Student: What is the target?

Tutor: An S1 motif domain-containing protein from Thermosediminibacteraceae, possibly just one domain of it.

Student: Here is its sequence: MDELYSGLNRIRGRIIEVTERDVKIEFKGRMGMLRVPLRMLISDRHPSEGDEVELMMSYVTLINDGRS

And the starting binder, an antibody Fv: VH: QVQLQQPGADLVRPGVSVKLSCKASGYNFEFYLINWVKQRPGQGLEWIGMILPLLDATRLSQKFKDKATLTVDKSSSTAYMQLSSPTSEDSAVYYCARLEIETFALDYWGQGTLVTVSA VL: DIVLTQSPASLTVSLGQRATISCRASKSVYDDGYNFLEWYQQKPGQPPKLLIYRGSTLQSGIPARFSGSGSRTDFTLTINPVEADDVATYYCQQSGYMPPTFGGGTKLEIK

The predicted pose of the binder on its target:
């Protein structure tokens, strides 16, 4: 079952802004920034600036809608 | 055929912790949040918390932070909620439900476990 | 926490009539193009069943006589025509803010 996760990587970031609705997360290097709504953040406590977070990410692909 | 299976009832003595189960089938258990919802007899619905099995990440409502503990067993595709130090106020039906991440809707629900804490 | 106020608390209609149930949120649940409001049906002894998500989108397998409308703070569930199978309590839920919260319910009965 661990083979199902071989293409997923933990990407670590840091919260740099917290609003009433969302958080802004900064990642190292060219990964940039991500703003996510608070409902997508799983935490035992209210987030604060400086908190470290993670997400699981694989490859990014272009969407092909099949019209060509 | 997504299913969430819960035992129908559990009789609990005051102060004796109880662990409720929710067995999932028909989908990839690790990628969907499992939410827990309380319903006291004749009353409405109250959100307890949620857990993401993939990362073993949890969130509890403030009301339940000292009452409930959420865990999973990935190998059996089963979510658990433990109620600590039960009182008569904990007597209720407890549901597990799957959250669809795109919609944030609870699209499949277990049948619920009736917890009765004897006075 | 966002308070959802449902009205009426109970509703009695005749078969074939239209039933209308209101849900008002204490704060807008609109975010990024969507209203994060759900409607559930709960029959006695059963779990809630999802009817409508995102305010107006019908869940797969739900009859088209159920519809949702409204935006931001004011939402309506419409059942038209009402059938015998619709005797239940109906709940709205907001999923836009943490924690998720539910309305108090509206009990539908048929006379």
């Amino acid at each position: 079952m661990d083979e199902l996760y071989s293409g997923l990587n933990r990407i670590r970031g840091r919260i740099i802004e917290v609003t009433e609705r969302d958080v802004k997360i900064e990642f190292k290097g060219r990964m940039g920034m991500l703003r996510v709504p608070l409902r997508m953040l799983i935490s035992d406590r209210h987030p604060s600036e400086g908190d470290e977070v993670e997400l699981m990410m694989s490859y990014v692909t272009l969407i092909n809608d099949g019209r060509s | 055929q997504v299913q969430l299976q819960q035992p129908g009832a559990d009789l609990v003595r005051p102060g004796v912790s109880v662990k409720l189960s929710c067995k999932a089938s028909g989908y990839n258990f690790e990628f969907y949040l499992i939410n827990w919802v309380k319903q006291r007899p004749g009353q409405g619905l109250e959100w307890i918390g949620m857990i993401l099995p993939l990362l073993d990440a949890t969130r509890l409502s403030q009301k339940f932070k000292d009452k409930a503990t959420l865990t999973v067993d990935k190998s059996s595709s089963t979510a658990y909620m433990q109620l600590s130090s039960p009182t008569s106020e904990d007597s209720a039906v407890y549901y597990c439900a799957r959250l669809e991440i795109e919609t944030f809707a609870l699209d499949y629900w277990g049948q619920g476990t009736l917890v009765t804490v004897s006075a | 926490d966002i308070v959802l106020t449902q009205s009426p608390a109970s509703l009695t209609v005749s078969l074939g009539q239209r039933a209308t149930i209101s849900c008002r949120a204490s704060k807008s649940v609109y975010d990024d193009g969507y209203n994060f409001l759900e409607w559930y049906q709960q029959k006695p002894g059963q779990p809630p069943k999802l009817l409508i998500y995102r305010g107006s989108t019908l869940q797969s397998g739900i009859p088209a006589r159920f519809s949702g409308s409204g935006s931001r703070t004011d939402f309506t569930l419409t059942i038209n025509p009402v059938e015998a199978d619709d005797v239940a309590t109906y709940y709205c839920q907001q999923s836009g803010y943490m924690p998720p919260t539910f309305g108090g319910g509206t009990k539908l009965e048929i006379k």

Where is the site?

Tutor: It spans helices, strands and loops, including the target's stretch from Pro37 to Asp44. Numbering runs sequentially along each chain, and residues called heavy or light are the binder's. All structures and binding outcomes here are computed, not measured.

Student: Round one makes heavy L52V in CDR-H2 and light S28G in CDR-L1. The start has no reliable pose, so their contacts are unknown. Does the pair help or harm predicted binding?

Tutor: It harms. Both side chains shrink, but the pose stays uncertain, so contacts cannot explain the decline. The start remains the running best.

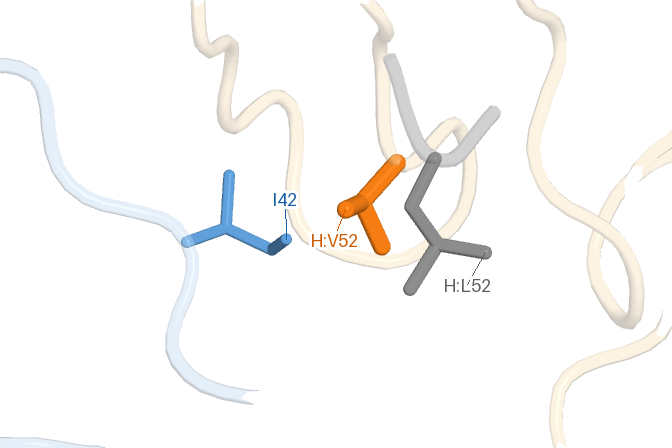
Heavy L52V near target Ile42, with the old side chain gray, the new one orange and target residues blue. Here and below, any dashes link polar atoms that lie close in one sampled model; the description keeps to bonds found in a majority of the models.

Student: Round two tries heavy F31D in CDR-H1 and heavy R59F in CDR-H2, again without known contacts. Is predicted binding preserved?

Tutor: No, it's reduced. The pair makes the binder more negative, but without a dependable pose I cannot say whether that matters. Neither mutation stays.

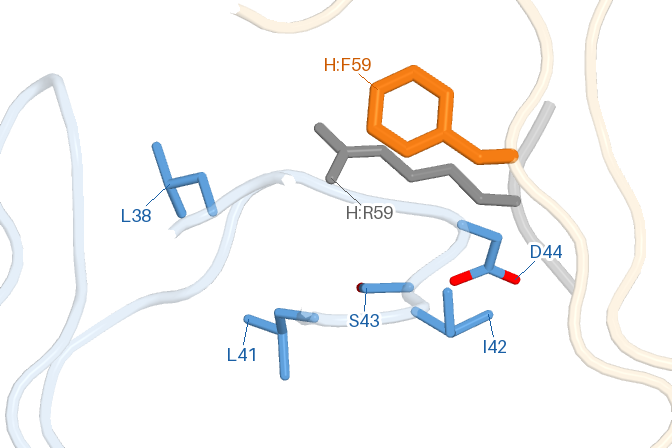
Heavy R59F near target Leu38, Leu41, Ile42, Ser43 and Asp44.

Student: Round three combines heavy L55I in CDR-H2 with light S28G, from the same unplaced start. True or false: it is predicted to outperform the running best.

Tutor: False, it would underperform, still with no clear pose. S28G has now appeared in two weaker variants, but never alone, so it cannot be singled out.

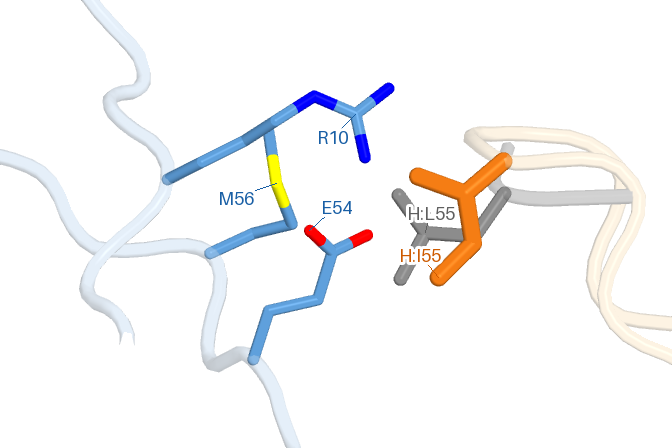
Heavy L55I near target Arg10, Glu54 and Met56.

Student: Round four is light Y97W in CDR-L3, where the tyrosine's partners are unknown. Help or harm, in the model?

Tutor: It helps, and becomes the running best. A credible pose emerges, with light Trp97 against target Glu20 and Arg21. Its broad indole ring probably suits the long stems of those charged side chains.

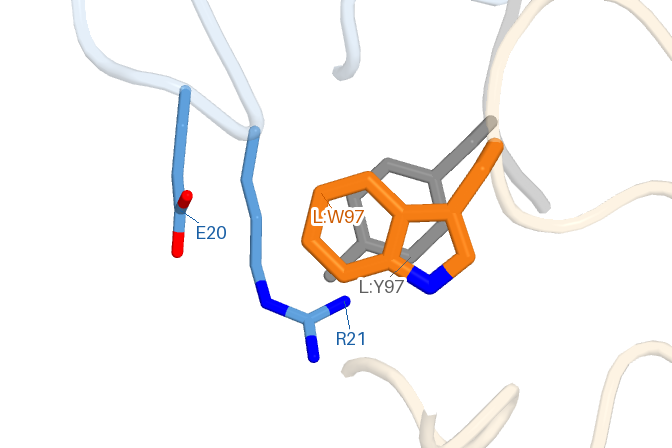
Light Y97W with target Glu20 and Arg21.

Student: Round five makes light G96S next door. The glycine's backbone hydrogen-bonds to target Arg39. Is modelled binding preserved?

Tutor: Preserved and improved, so it stays. Light Ser96 keeps that bond and engages target Arg21 through both backbone and hydroxyl. That added polar anchoring seems to outweigh a lost hydrogen bond from heavy Arg59 to the backbone of target Leu38.

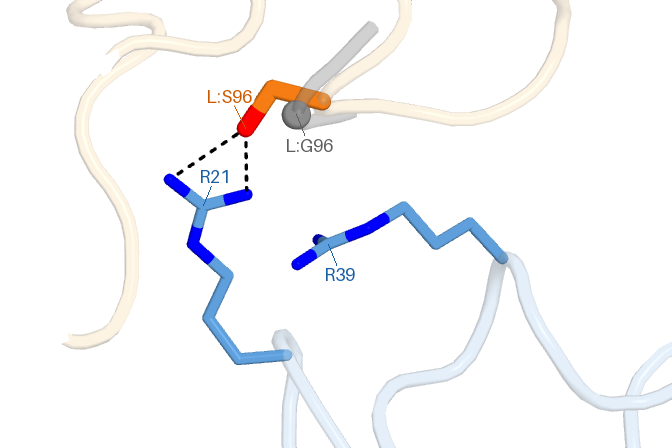
Light G96S with target Arg21 and Arg39.

Student: Round six makes heavy L54V and L55F in CDR-H2. Both leucines rest on target Met56, and heavy Leu55 also meets target Glu54. True or false: the variant should outperform the running best.

Tutor: True, by prediction, and both carry forward. Heavy Val54 keeps Met56 and adds a backbone hydrogen bond to target Arg10, while heavy Phe55 covers target Arg10, Glu54, Leu55 and Met56. Heavy Phe31 reaches Met56 too, and heavy Thr58 bonds backbone to backbone with target Asp44, though heavy Glu30 leaves target Tyr5. Fuller coverage of these strands may explain the gain, but the two mutations share the credit.

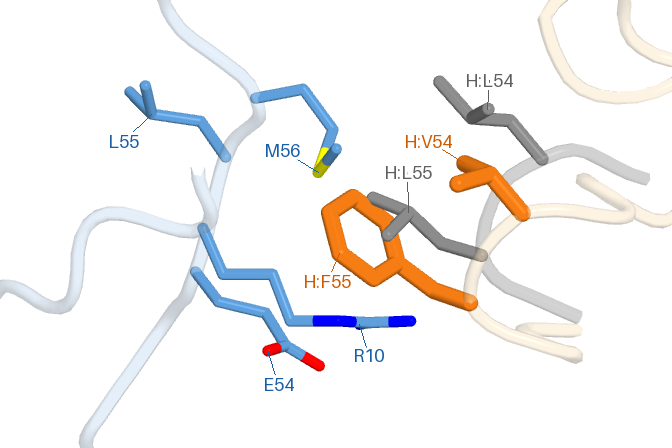
Heavy L54V and L55F with target Arg10, Glu54, Leu55 and Met56.

Student: Round seven tries light D31S and S96K. Light Asp31, in CDR-L1, forms salt bridges with target Arg21 and Arg39, and light Ser96 hydrogen-bonds to both. What happens to predicted binding?

Tutor: It is harmed badly, and the pose becomes unreliable. Removing a negative charge and adding a positive one beside two arginines probably swaps attraction for repulsion. Either mutation could dominate, and both are dropped.

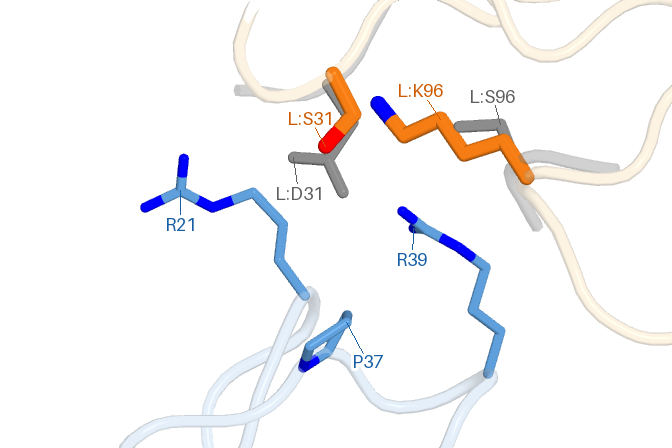
Light D31S and S96K with target Arg21, Pro37 and Arg39.

Student: Round eight makes light W97Y, replacing the tryptophan that lies on target Glu20 and Arg21. Is computed binding preserved?

Tutor: No, it's reduced. Tyrosine touches Arg21 and even hydrogen-bonds to it, but misses Glu20. Ring coverage appears to be worth more here than that bond, so tryptophan stays.

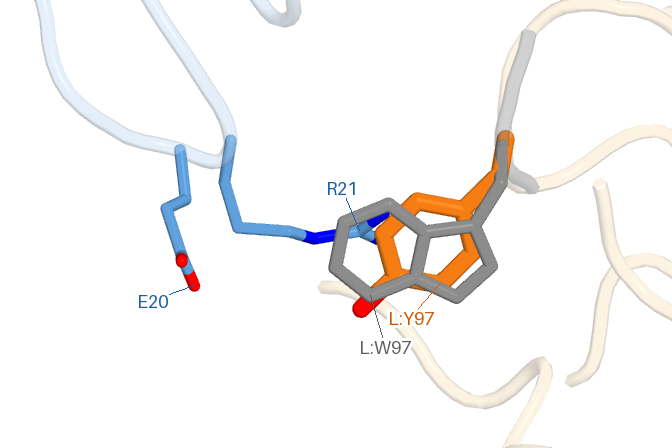
Light W97Y with target Glu20 and Arg21.

Student: Round nine makes heavy F31L and L33V in CDR-H1. Heavy Phe31 contacts target Tyr5, Leu8 and Met56, and heavy Leu33 contacts target Ile42. True or false: the predictions put this above the running best.

Tutor: True, and both are kept. Heavy Leu31 retains Tyr5 and Leu8 but loses Met56, and heavy Val33 still meets Ile42. Heavy Glu30 returns to Tyr5 and heavy Met50 reaches Ile42, while heavy Arg59 loses a bond to the backbone of target Ser43. Smaller side chains may let their neighbours settle closer.

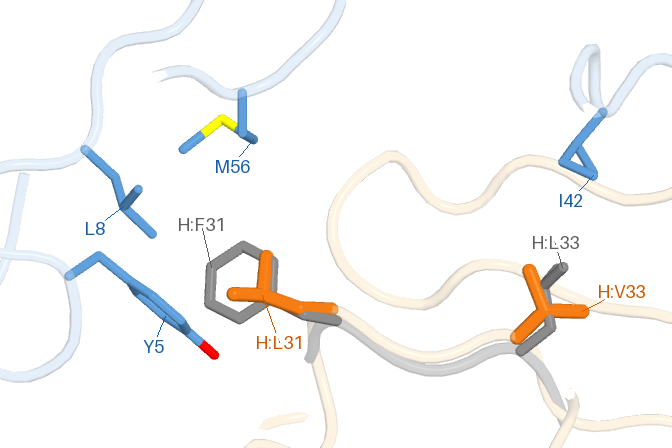
Heavy F31L and L33V with target Tyr5, Leu8, Ile42 and Met56.

Student: Round ten makes light F36Y in CDR-L1 and light P99H in CDR-L3. The phenylalanine lies against target Arg39, and the proline has no consistent partner. Help or harm, as modelled?

Tutor: They help, and join the running best. Light Tyr36 keeps the packing and adds a hydrogen bond to Arg39. Heavy Arg59 now bonds to the backbones of target Arg39 and Leu41, light Met98 shifts from Arg39 to target Leu38, and heavy Met50 leaves target Ile42. The hydroxyl is a plausible cause, but light His99, though it makes no lasting contact, could be reshaping its loop.

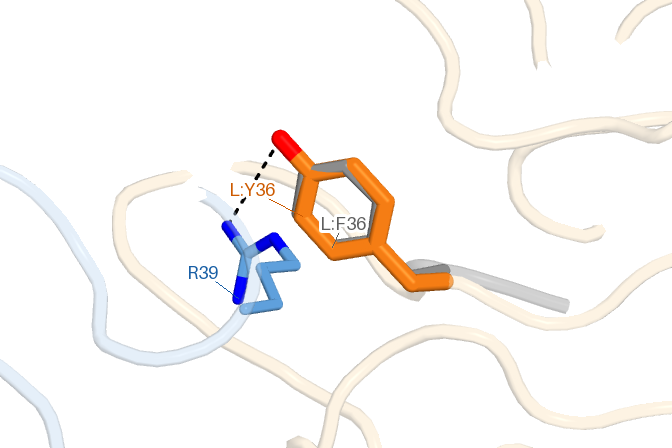
Light F36Y with target Arg39.

Student: Round eleven tries heavy F104W in CDR-H3 and light Y30E in CDR-L1. The phenylalanine sits on target Arg39 and Met40, and the tyrosine's backbone bonds to target Arg21. Is predicted binding preserved?

Tutor: Yes, essentially preserved, so the running best is unchanged. Tryptophan covers the same residues, and glutamate keeps the backbone bond without forming a salt bridge. Neither finds a new partner, which may explain the tie.

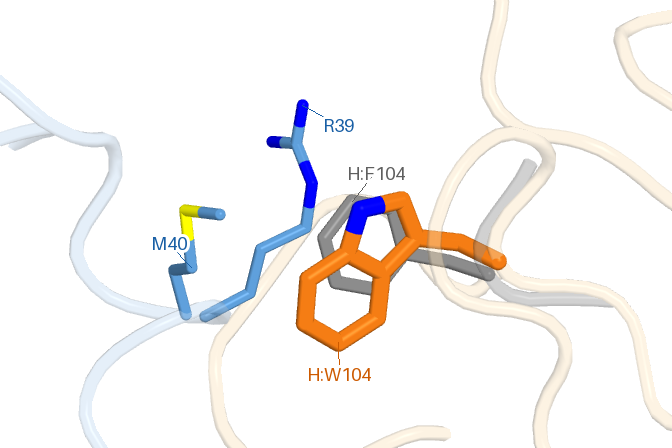
Heavy F104W with target Arg39 and Met40.

Student: Round twelve makes heavy L31F and F104L. Heavy Leu31 now only grazes target Leu8, while heavy Phe104 rests on target Arg39 and Met40. True or false: this is expected to outperform the running best.

Tutor: False, it would underperform, so both are discarded. Heavy Phe31 reaches target Tyr5, Leu8 and Met56, but heavy Val54 loses Tyr5. Heavy Leu104 keeps both partners. Crowding at heavy position 31 or the missing ring beside Arg39 could be responsible; more contacts alone do not ensure a gain.

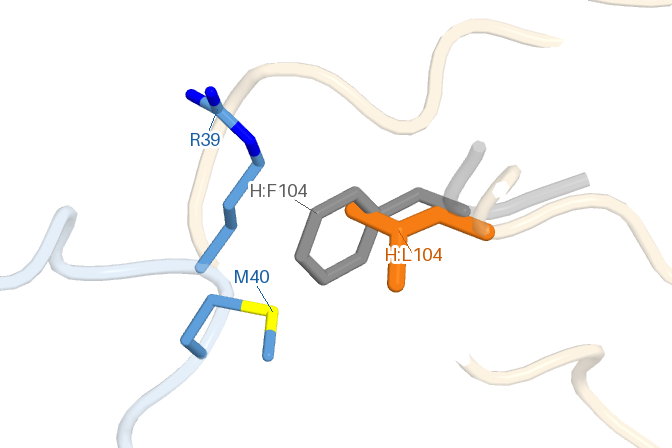
Heavy F104L with target Arg39 and Met40.

Student: Round thirteen pairs heavy L52I with light W97I. The leucine contacts target Ile42, and the tryptophan target Glu20 and Arg21. Do they help or harm computed binding?

Tutor: They harm, and are left behind. Heavy Ile52 still meets Ile42, but light Ile97 merely brushes target Arg39. Light Lys27 loses its salt bridge to Glu20, heavy Val54 leaves target Tyr5, and heavy Phe55 leaves target Arg10. Given round eight, I suspect the missing indole, though L52I may contribute.

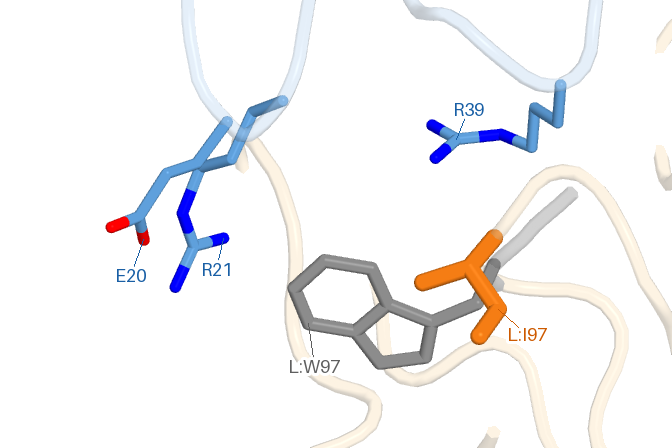
Light W97I with target Glu20, Arg21 and Arg39.

Student: Round fourteen is heavy R59W. The arginine hydrogen-bonds to the backbones of target Arg39 and Leu41 and touches target Ser43. Is modelled binding preserved?

Tutor: No, it's greatly reduced, so arginine stays. Tryptophan lies against target Ser43 and Asp44, and heavy Met50 regains target Ile42, but the arginine's bonds vanish, as do those from heavy Thr58 and Leu60 to Asp44. The bulky ring probably disrupts this whole polar network.

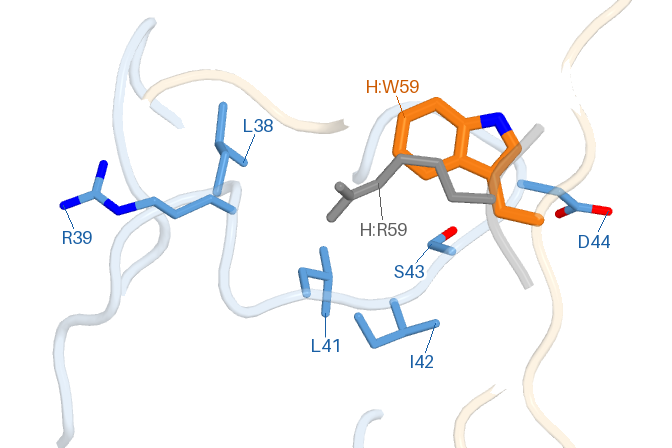
Heavy R59W with target Leu38, Arg39, Leu41, Ile42, Ser43 and Asp44.

Student: Round fifteen is heavy V33P, where the valine touches target Ile42. True or false: it is predicted to outperform the running best.

Tutor: False, the two would tie, and valine is retained. Proline has no stable target contact, but heavy Met50 and Arg59 move onto Ile42, perhaps compensating.

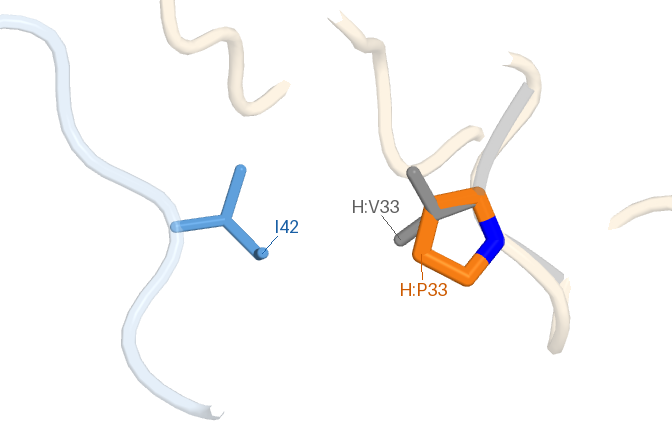
Heavy V33P near target Ile42.

Student: Which design is best overall?

Tutor: The one from round ten, with heavy F31L, L33V, L54V and L55F and light F36Y, G96S, Y97W and P99H. It has a confident modelled interface and is predicted to bind far better than the start.

Its sequence is: VH: QVQLQQPGADLVRPGVSVKLSCKASGYNFELYVINWVKQRPGQGLEWIGMILPVFDATRLSQKFKDKATLTVDKSSSTAYMQLSSPTSEDSAVYYCARLEIETFALDYWGQGTLVTVSA VL: DIVLTQSPASLTVSLGQRATISCRASKSVYDDGYNYLEWYQQKPGQPPKLLIYRGSTLQSGIPARFSGSGSRTDFTLTINPVEADDVATYYCQQSSWMHPTFGGGTKLEIK

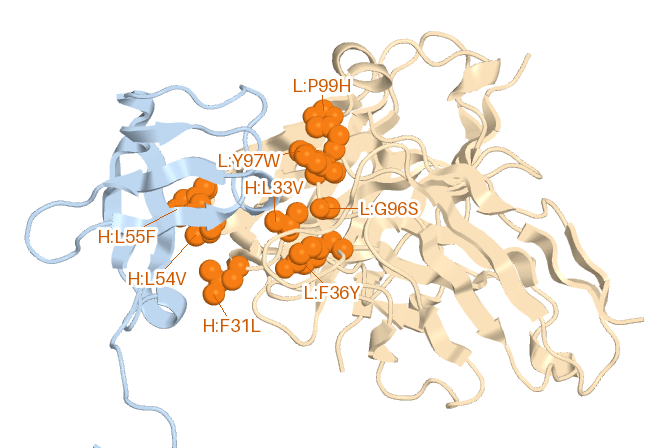
The final complex, with the target pale blue, the binder pale orange and side chains that differ from the start as orange spheres.

Student: So what does this target want from a binder?

Tutor: Around target Arg21 and Arg39, the predictions favor negative charge and hydrogen-bond partners: light Asp31, Ser96 and Tyr36. They favor tryptophan at light 97 to span target Glu20 and Arg21, and accommodate either phenylalanine or tryptophan at heavy 104, over target Arg39 and Met40.

On the heavy chain, they favor Val54 and Phe55 together around target Met56, modest nonpolar side chains at 31 and 33, and Leu52 against target Ile42. Heavy Arg59 bonds to the target's backbone, while heavy Thr58 and Leu60 hold target Asp44.

The predictions argue against a smaller residue at light 97, an aromatic ring at heavy 59, and making the binder more positive beside the two target arginines. Preferences drawn from paired mutations remain the least certain.